The starting design is an antibody Fv modelled against a DUF211 domain-containing protein from an unclassified Candidatus Bathyarchaeota archaeon. Its heavy chain lies across two helices, while its light chain reaches over the neighbouring loops and strands. All structures and effects described here are model predictions, plausible but untested by experiment.

Target sequence: MVKKGIRHIVLDVLKPHQPGLPEFAEYICELKEVNRADVSLIEMDERTDSLKVVIDGNSVNFENLKEHISKIGAVIHSVDQVIVEEYPSRQQ

Starting design: VH: QVQLQQSGAELVKPGASVKLSCKASGYTFTYPIIYWVKQRPGQGLEWIGEILLETGNTNFNEKFKSKATLTVDKSSSTAYMQLSSLTSEDSAVYYCTRMKRYYYWGQGTLVTVSA VL: DIQMTQSPASLSVSVGETVTITCRASENIFDALAWYQQKQGKSPQLLVYAAEYLEDGVPSRFSGSGSGTQYSLKINSLQSEDFGSYYCQHNLKGRITFGGGTKLEIK

A model of the two together, with the target as the first chain:
Amino acid sequence: MVKKGIRHIVLDVLKPHQPGLPEFAEYICELKEVNRADVSLIEMDERTDSLKVVIDGNSVNFENLKEHISKIGAVIHSVDQVIVEEYPSRQQ
Amino acid sequence: QVQLQQSGAELVKPGASVKLSCKASGYTFTYPIIYWVKQRPGQGLEWIGEILLETGNTNFNEKFKSKATLTVDKSSSTAYMQLSSLTSEDSAVYYCTRMKRYYYWGQGTLVTVSA
Amino acid sequence: DIQMTQSPASLSVSVGETVTITCRASENIFDALAWYQQKQGKSPQLLVYAAEYLEDGVPSRFSGSGSGTQYSLKINSLQSEDFGSYYCQHNLKGRITFGGGTKLEIK
């Protein structure tokens, strides 16, 4: 039996100025399925930061990611890349 | 190391209110979320709700929305849960917990509602 | 709302036996499922997250499996310290529901 899961996803994210980038990256990594969060500032305006967010993980759950960042006021503007991997299930 | 220290047991009368505390310590990240869980004697676990310590933002199980009020004292990193209009159905152990990357549970607070 | 049906409710077994506990969700939960162990008088402790991943420090005799709406926790070669209660829990889209629990008792 094989499973499919998101291993890599690239997002365009709009967030309030707070939290800053270090705290936001740490917050994303509070999800167990996330192994790495690469957060880059693209643009700032008077109220928001526009970010490129690259996430690597094991079977990343997109709806849980979306809900998690929404708790601090961040929204996903677009999904720019997704890599899905097919691999054997750990167990029968 | 992360710790969640809960307040001591409560013995209260029906119709009263009680306020339970959960002090979080030992974490290095800025935006901790604290969850509250109910367990009646000999029964399973029920999620009550959650609070983001930095902002005070909450999310509730609809069943508990009128029973529980969640607040936070950010300066002391302490989350609070007030339970109102207590009945015998509210007699339980109440846990505060973190259910994200690092799973930590408080020791639980026993609430006994008795006439 | 997503309902979680856990079975069996209780199980009486001997040390060395293999045990399987099941949890069924009312709709697809996309592997957003955890398993907890709770010993009497103690707080619950995480065993498995994301349906199949073992929490650090959990013995390899525990394993999680499943997908979609059907999930299982297996305990191979049961040890005396494994007796207690077990709960599944989904965490999808900001909602949290626990299964009804399984009490694992010494035969």

Binder residues carry H: or L: for the heavy or light chain, and target residues have no prefix. Numbering is sequential along each chain.

H:Tyr31 rests against Pro19, Tyr27 and Ile72. In CDR-H3, H:Arg101 hydrogen-bonds to the target backbone between Cys29 and Val34. Salt bridges join H:Glu50 to Lys71, H:Arg98 to Glu30, L:Asp31 to Lys3 and L:Glu55 to Lys32. Each mutant is made from, and compared with, the current lead, which is initially this design.

With L:Glu52Asp + L:Tyr53Lys + L:Asn91Asp, predicted affinity rises sharply. In CDR-L2, L:Glu52 contacts Arg90, whereas the shorter aspartate forms a salt bridge with Lys3 and hydrogen bonds to Tyr87 and Ser89. The lysine keeps the tyrosine's contact with Asn58 and adds hydrogen bonds to Ser59 and Tyr87. In CDR-L3, L:Asp91 loses a backbone hydrogen bond to Asn64. The richer CDR-L2 network probably explains the gain, although no substitution is isolated. All three are carried forward as the current lead.

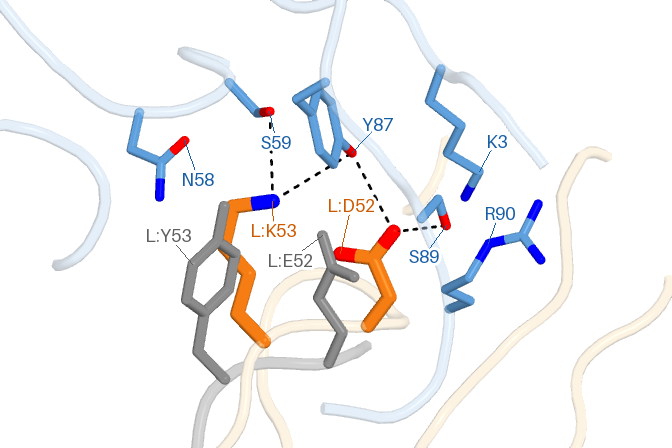
L:Glu52Asp and L:Tyr53Lys near Lys3, Asn58, Ser59 and Tyr87, with old side chains gray, new ones orange and target residues blue. These views use one predicted model apiece and draw its polar contacts as dashes; the text goes by what most predictions agree on, which may be fewer bonds.

L:Lys93Phe brings a large predicted loss. The CDR-L3 lysine only grazes Asn64 and Glu67, and phenylalanine likewise skims Glu63 and Glu67. Direct contacts explain little, but a positive charge may suit this acidic helix better than an uncharged ring.

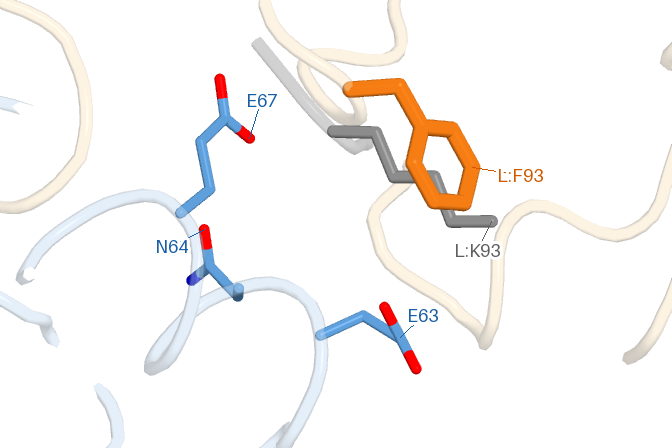
L:Lys93Phe beside Glu63, Asn64 and Glu67.

L:Ala32Ser leaves predicted affinity essentially unchanged. The CDR-L1 alanine sits at the margin of Asn61 and Asn64, and serine adds a hydrogen bond to Asn64. That bond may merely repay the cost of taking the polar groups out of water. The lead keeps alanine.

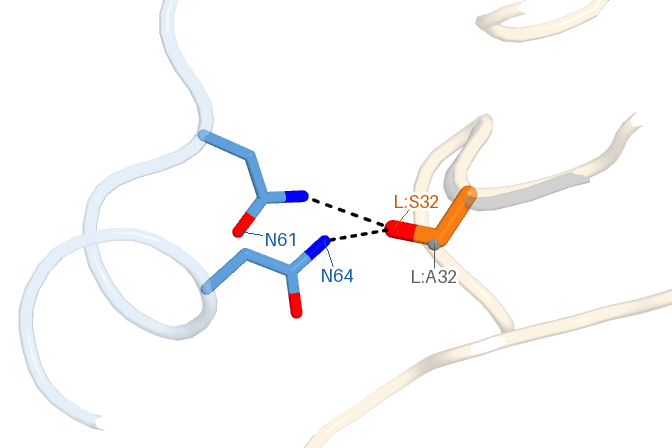
L:Ala32Ser with Asn61 and Asn64.

For H:Tyr102Met + L:Asp52Tyr + L:Lys53Gln, the predicted effect is negative. The new CDR-L2 residues still touch Lys3, Asn58 and Tyr87, but their predecessors' salt bridge and hydrogen bonds disappear. The methionine gives up only a faint contact with Glu30, so the lost polar network is the likelier cause.

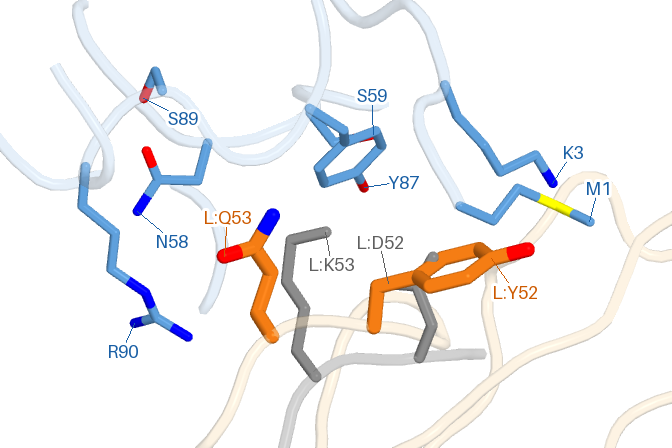
L:Asp52Tyr and L:Lys53Gln near Lys3, Asn58, Ser59 and Tyr87.

L:Phe30Leu gives a predicted gain. Both residues hydrogen-bond to Asn61 through the CDR-L1 backbone, so local contacts do not explain it. Elsewhere, H:Arg101 gains contact with Lys32 and a hydrogen bond to the Leu31 backbone, perhaps because the smaller leucine lets the Fv settle differently. This mutant becomes the current lead.

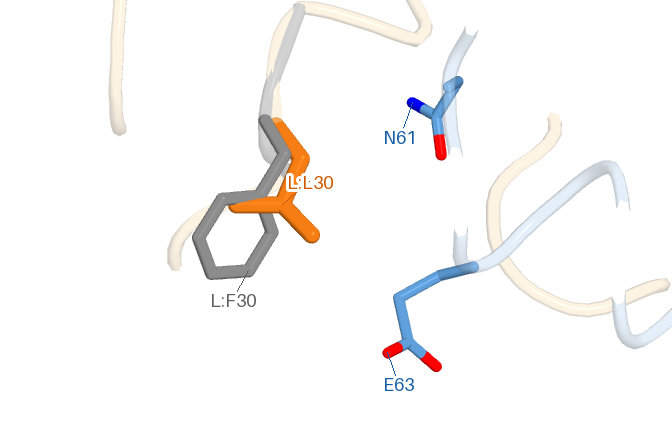
L:Phe30Leu with Asn61 and Glu63.

Predicted affinity falls steeply with H:Tyr102Leu + H:Tyr103Arg + L:Leu92Met. The methionine reaches Glu63, and H:Leu102 only brushes Lys32. H:Arg103 loses the tyrosine's contact with Lys32, whose charge may repel it. H:Arg101 also loses its hold on Glu30 and Leu31, suggesting that its neighbours help position it.

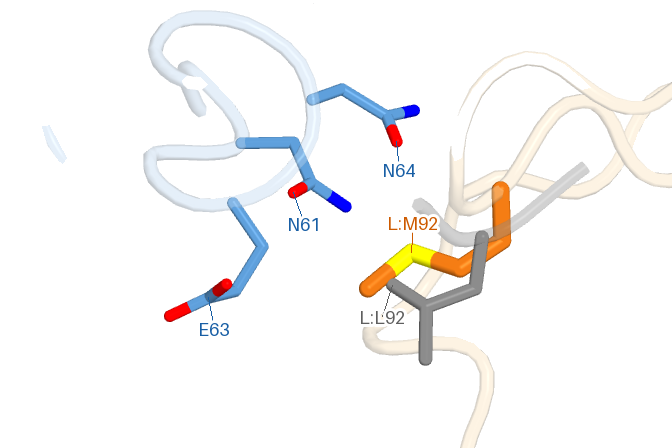
L:Leu92Met near Asn61, Glu63 and Asn64.

H:Tyr31Leu + H:Glu50Tyr + L:Glu55Gly produces a large predicted loss. The model cannot place this mutant reliably, so its contacts are unknown. The substitutions remove the ring lying against Pro19, Tyr27 and Ile72, along with the acids paired with Lys71 and Lys32. Any of these could matter.

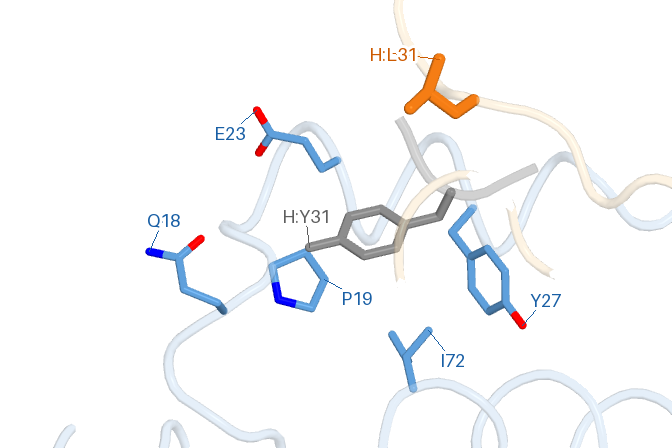
H:Tyr31Leu, overlaid on the earlier design's pose, near Pro19, Tyr27 and Ile72.

The predicted effect of H:Tyr103Gly + L:Tyr49Trp + L:Asp91Ser is negative. Both tyrosines lie against Lys32. The framework tryptophan keeps that contact and extends to Glu33 and Asn58, but glycine loses it and may loosen CDR-H3. L:Ser91 preserves the backbone hydrogen bond to Asn64 that the aspartate makes in the current lead. Whatever tryptophan adds, it does not rescue the combination.

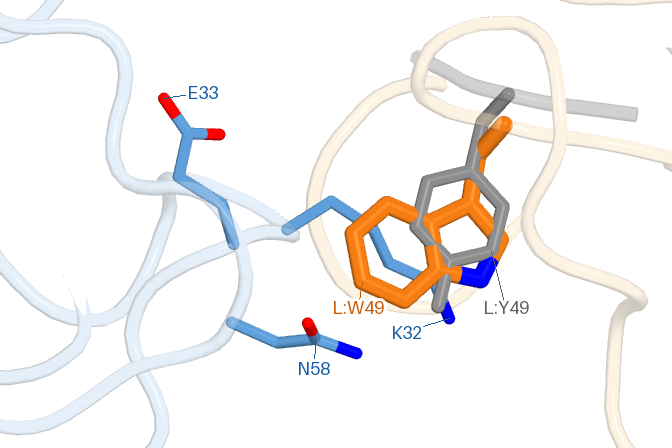
L:Tyr49Trp with Lys32, Glu33 and Asn58.

With H:Tyr27Leu + H:Tyr35Leu + L:Gly94Arg, predicted affinity falls a long way. The arginine improves on glycine's faint contact, lying along Glu67 and hydrogen-bonding to His68. H:Tyr27 has no lasting target contact to lose, and H:Tyr35 only a marginal one with Lys71. The contacts do not account for the loss, though these residues may help shape the binder's loops.

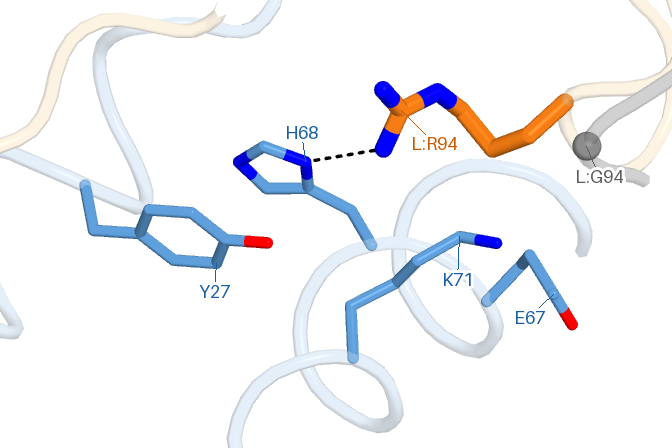
L:Gly94Arg near Glu67, His68 and Lys71.

A large predicted loss follows H:Thr30Ala + H:Arg101His + L:Asp91Thr. No dependable pose emerges. In the lead, H:Thr30 touches Glu23, L:Asp91 bonds to Asn64 through its backbone, and H:Arg101 engages Glu30, Leu31, Lys32 and Val34. Histidine is shorter and usually neutral, so it probably cannot reproduce arginine's bonds to the target backbone. It is the main suspect, but is not tested alone.

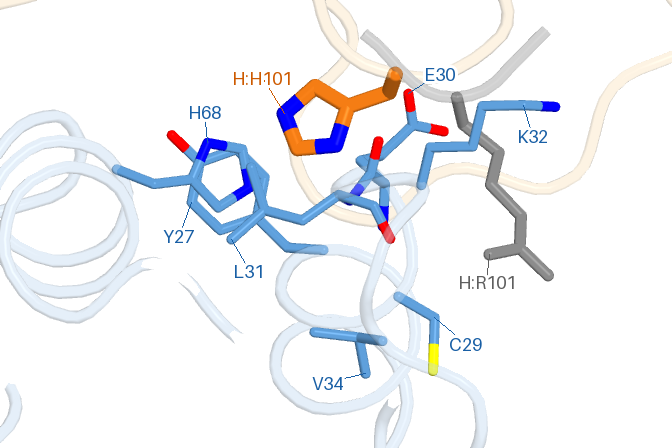
H:Arg101His, overlaid on the earlier design's pose, near Glu30, Leu31, Lys32 and Val34.

For H:Tyr27Gln + H:Asn57Gly + L:Lys53Tyr, the predicted effect is strongly negative. The restored tyrosine touches Asn58, Ser59 and Arg90 and bonds to Tyr87, but lacks lysine's hydrogen bond to Ser59. L:Asp52 also loses its bond to Tyr87, and the L:Gly66 backbone releases Lys3, so the ring may crowd this patch. The heavy-chain substitutions cost only a slight contact with Lys71, but could alter loop shape.

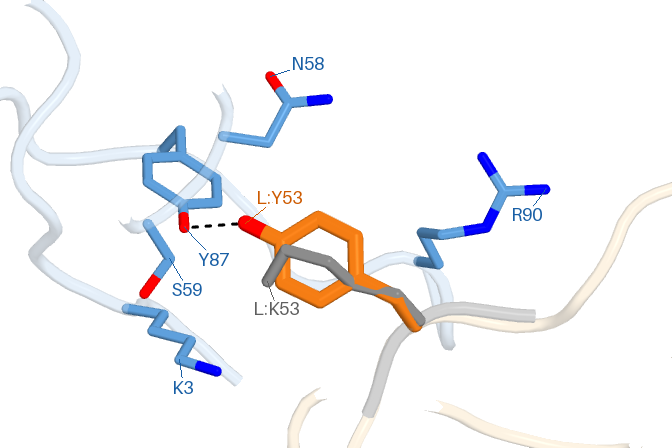
L:Lys53Tyr among Asn58, Ser59, Tyr87 and Arg90.

H:Asn57Ser is about neutral for predicted affinity. The CDR-H2 asparagine just reaches Lys71, and serine makes no steady contact, so that touch seems dispensable. The lead is unchanged.

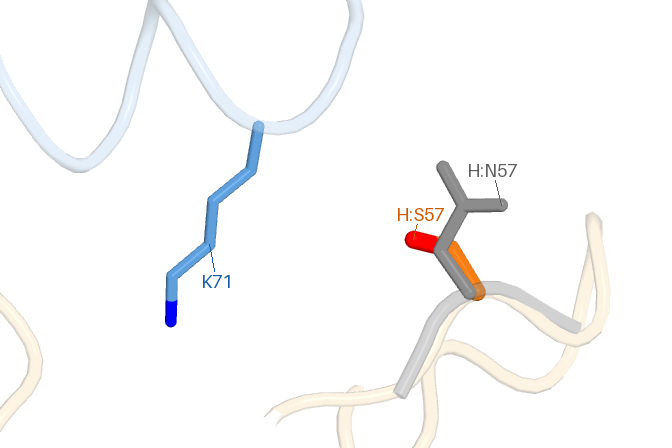
H:Asn57Ser near Lys71.

H:Glu50Tyr + L:Lys53Phe + L:Glu55Tyr makes predicted affinity fall sharply. The model finds no trustworthy arrangement for the complex. Uncharged rings replace the salt-bridge partners of Lys71 and Lys32, and phenylalanine cannot supply lysine's hydrogen bonds to Ser59 and Tyr87. Both mutants lacking the two acids lose a reliable pose, which suggests that at least one acid is important.

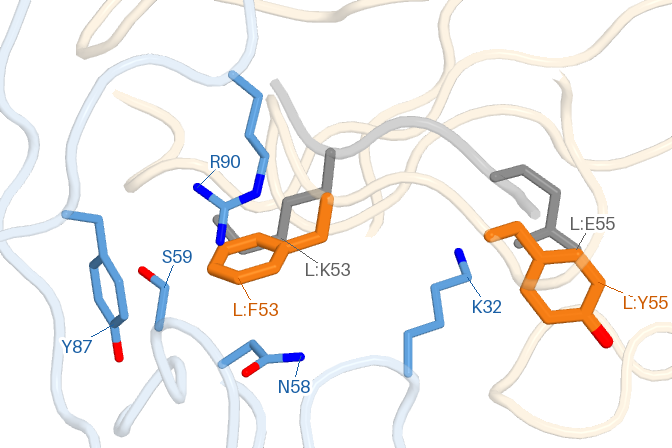
L:Lys53Phe and L:Glu55Tyr near Lys32, Asn58, Ser59 and Tyr87.

With H:Lys100Arg, predicted affinity holds roughly steady. The CDR-H3 lysine only skirts Glu30, Leu31 and Lys32. Arginine gains a salt bridge to Glu67 and a backbone hydrogen bond to Lys32, but approaches the positive Lys71, while H:Arg101 loses some contact with Lys32. These effects may cancel, and the lead retains lysine.

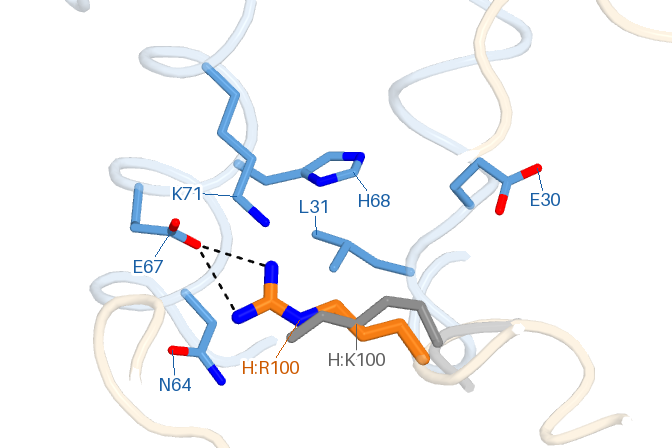
H:Lys100Arg near Glu30, Glu67 and Lys71.

L:Ala32Asn results in a large predicted loss. Like serine, asparagine hydrogen-bonds to Asn64, which alanine hardly reaches. This time other bonds break: L:Asp52 to Tyr87, L:Lys53 to Ser59, and the L:Asp91 backbone to Asn64. The position seems to have room for a small side chain, while a larger one may displace the light chain.

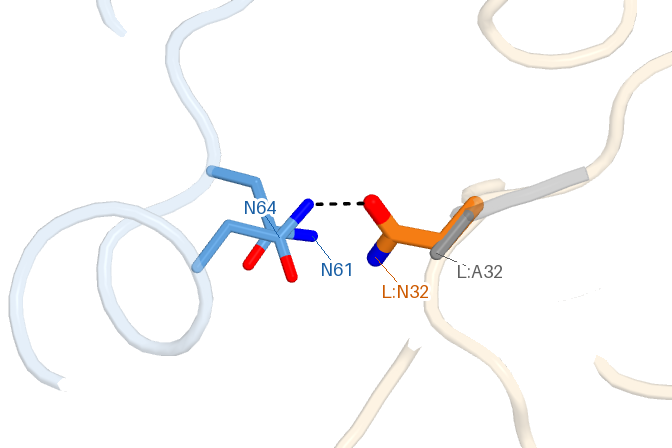
L:Ala32Asn with Asn61 and Asn64.

Predicted affinity falls with H:Thr30Asp + L:Glu55Asp + L:Gly94Asp. L:Asp55 keeps the salt bridge to Lys32. H:Asp30 still touches Glu23, but now sets one negative charge against another, and L:Asp94 puts an acid where glycine grazes Glu67. Repulsion from the acidic helices is a reasonable explanation.

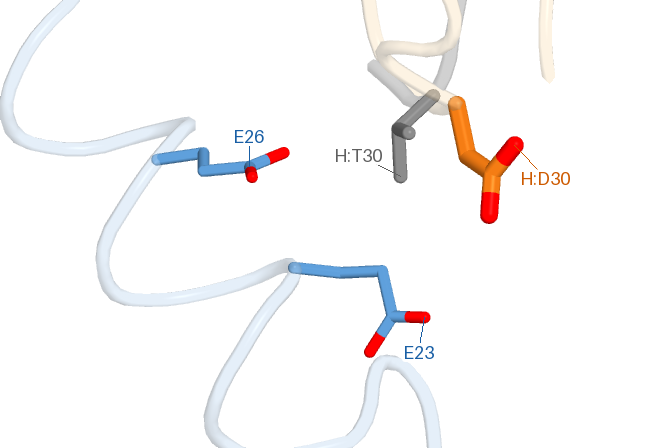
H:Thr30Asp beside Glu23 and Glu26.

H:Tyr27Ser + H:Ile33Met + H:Arg98Lys has a strongly negative predicted effect. Methionine weakens isoleucine's contact with Lys71. Lysine, despite keeping the charge, loses arginine's salt bridge to Glu30, and H:Arg101 sheds hydrogen bonds to Glu30, Leu31 and Val34. Arginine's reach may therefore matter at H:98. Neither residue at H:27 holds the target, yet every mutant replacing that tyrosine shows a large predicted loss, so a structural role is possible.

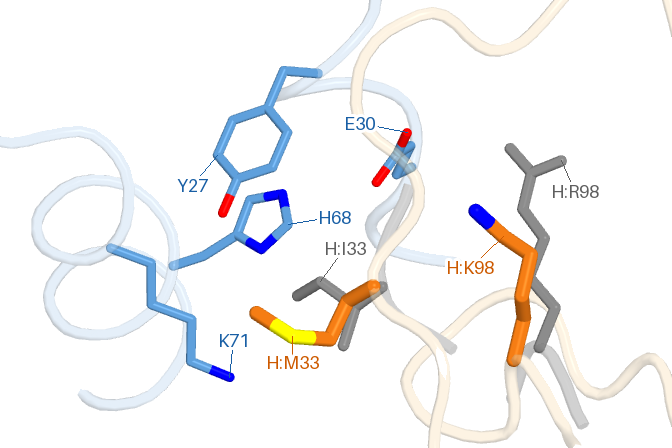
H:Ile33Met and H:Arg98Lys near Tyr27, Glu30, His68 and Lys71.

The best design overall carries L:Phe30Leu + L:Glu52Asp + L:Tyr53Lys + L:Asn91Asp, with the heavy chain unchanged. It has a confidently modelled interface and a large predicted gain in affinity over the start.

Final design: VH: QVQLQQSGAELVKPGASVKLSCKASGYTFTYPIIYWVKQRPGQGLEWIGEILLETGNTNFNEKFKSKATLTVDKSSSTAYMQLSSLTSEDSAVYYCTRMKRYYYWGQGTLVTVSA VL: DIQMTQSPASLSVSVGETVTITCRASENILDALAWYQQKQGKSPQLLVYAADKLEDGVPSRFSGSGSGTQYSLKINSLQSEDFGSYYCQHDLKGRITFGGGTKLEIK

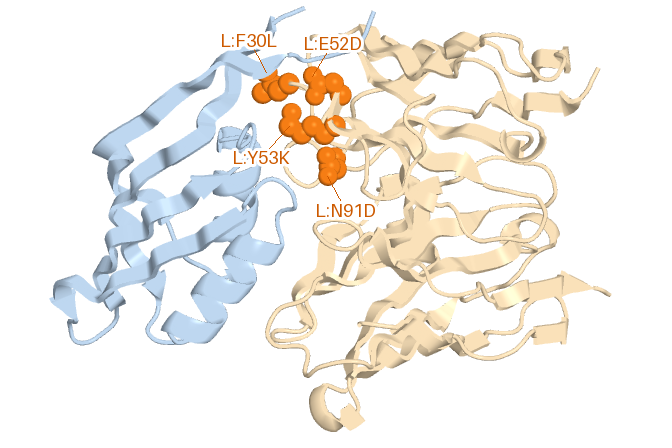
The final complex, with the target pale blue, the binder pale orange and side chains that differ from the start as orange spheres.

On the heavy chain, the predictions favor arginine at H:101 to bond with the Glu30 to Val34 backbone, arginine at H:98 for Glu30, and an acid at H:50 for Lys71. H:Tyr31 supplies a ring for Pro19, Tyr27 and Ile72, and H:Ile33 a hydrophobic surface for Lys71. Lys32 is best met by an acid at L:55, with H:Tyr103 and L:Tyr49 alongside.

On the light chain, they favor aspartates at L:31 and L:52 for Lys3, and lysine at L:53 for Ser59 and Tyr87. Most of these preferences rest on contacts and combined substitutions. Single substitutions support leucine over phenylalanine at L:30, alanine or serine at L:32, and lysine over phenylalanine at L:93, which forms a salt bridge with Glu63 in the final model.

The predictions argue against trading the charged CDR-L2 residues for aromatic rings, adding acids beside Glu23 or Glu67, crowding L:32, or disturbing H:Tyr27 and the tyrosines following H:Arg101. An added hydrogen bond or salt bridge is no guarantee of a predicted gain, especially when existing contacts are lost to make room for it.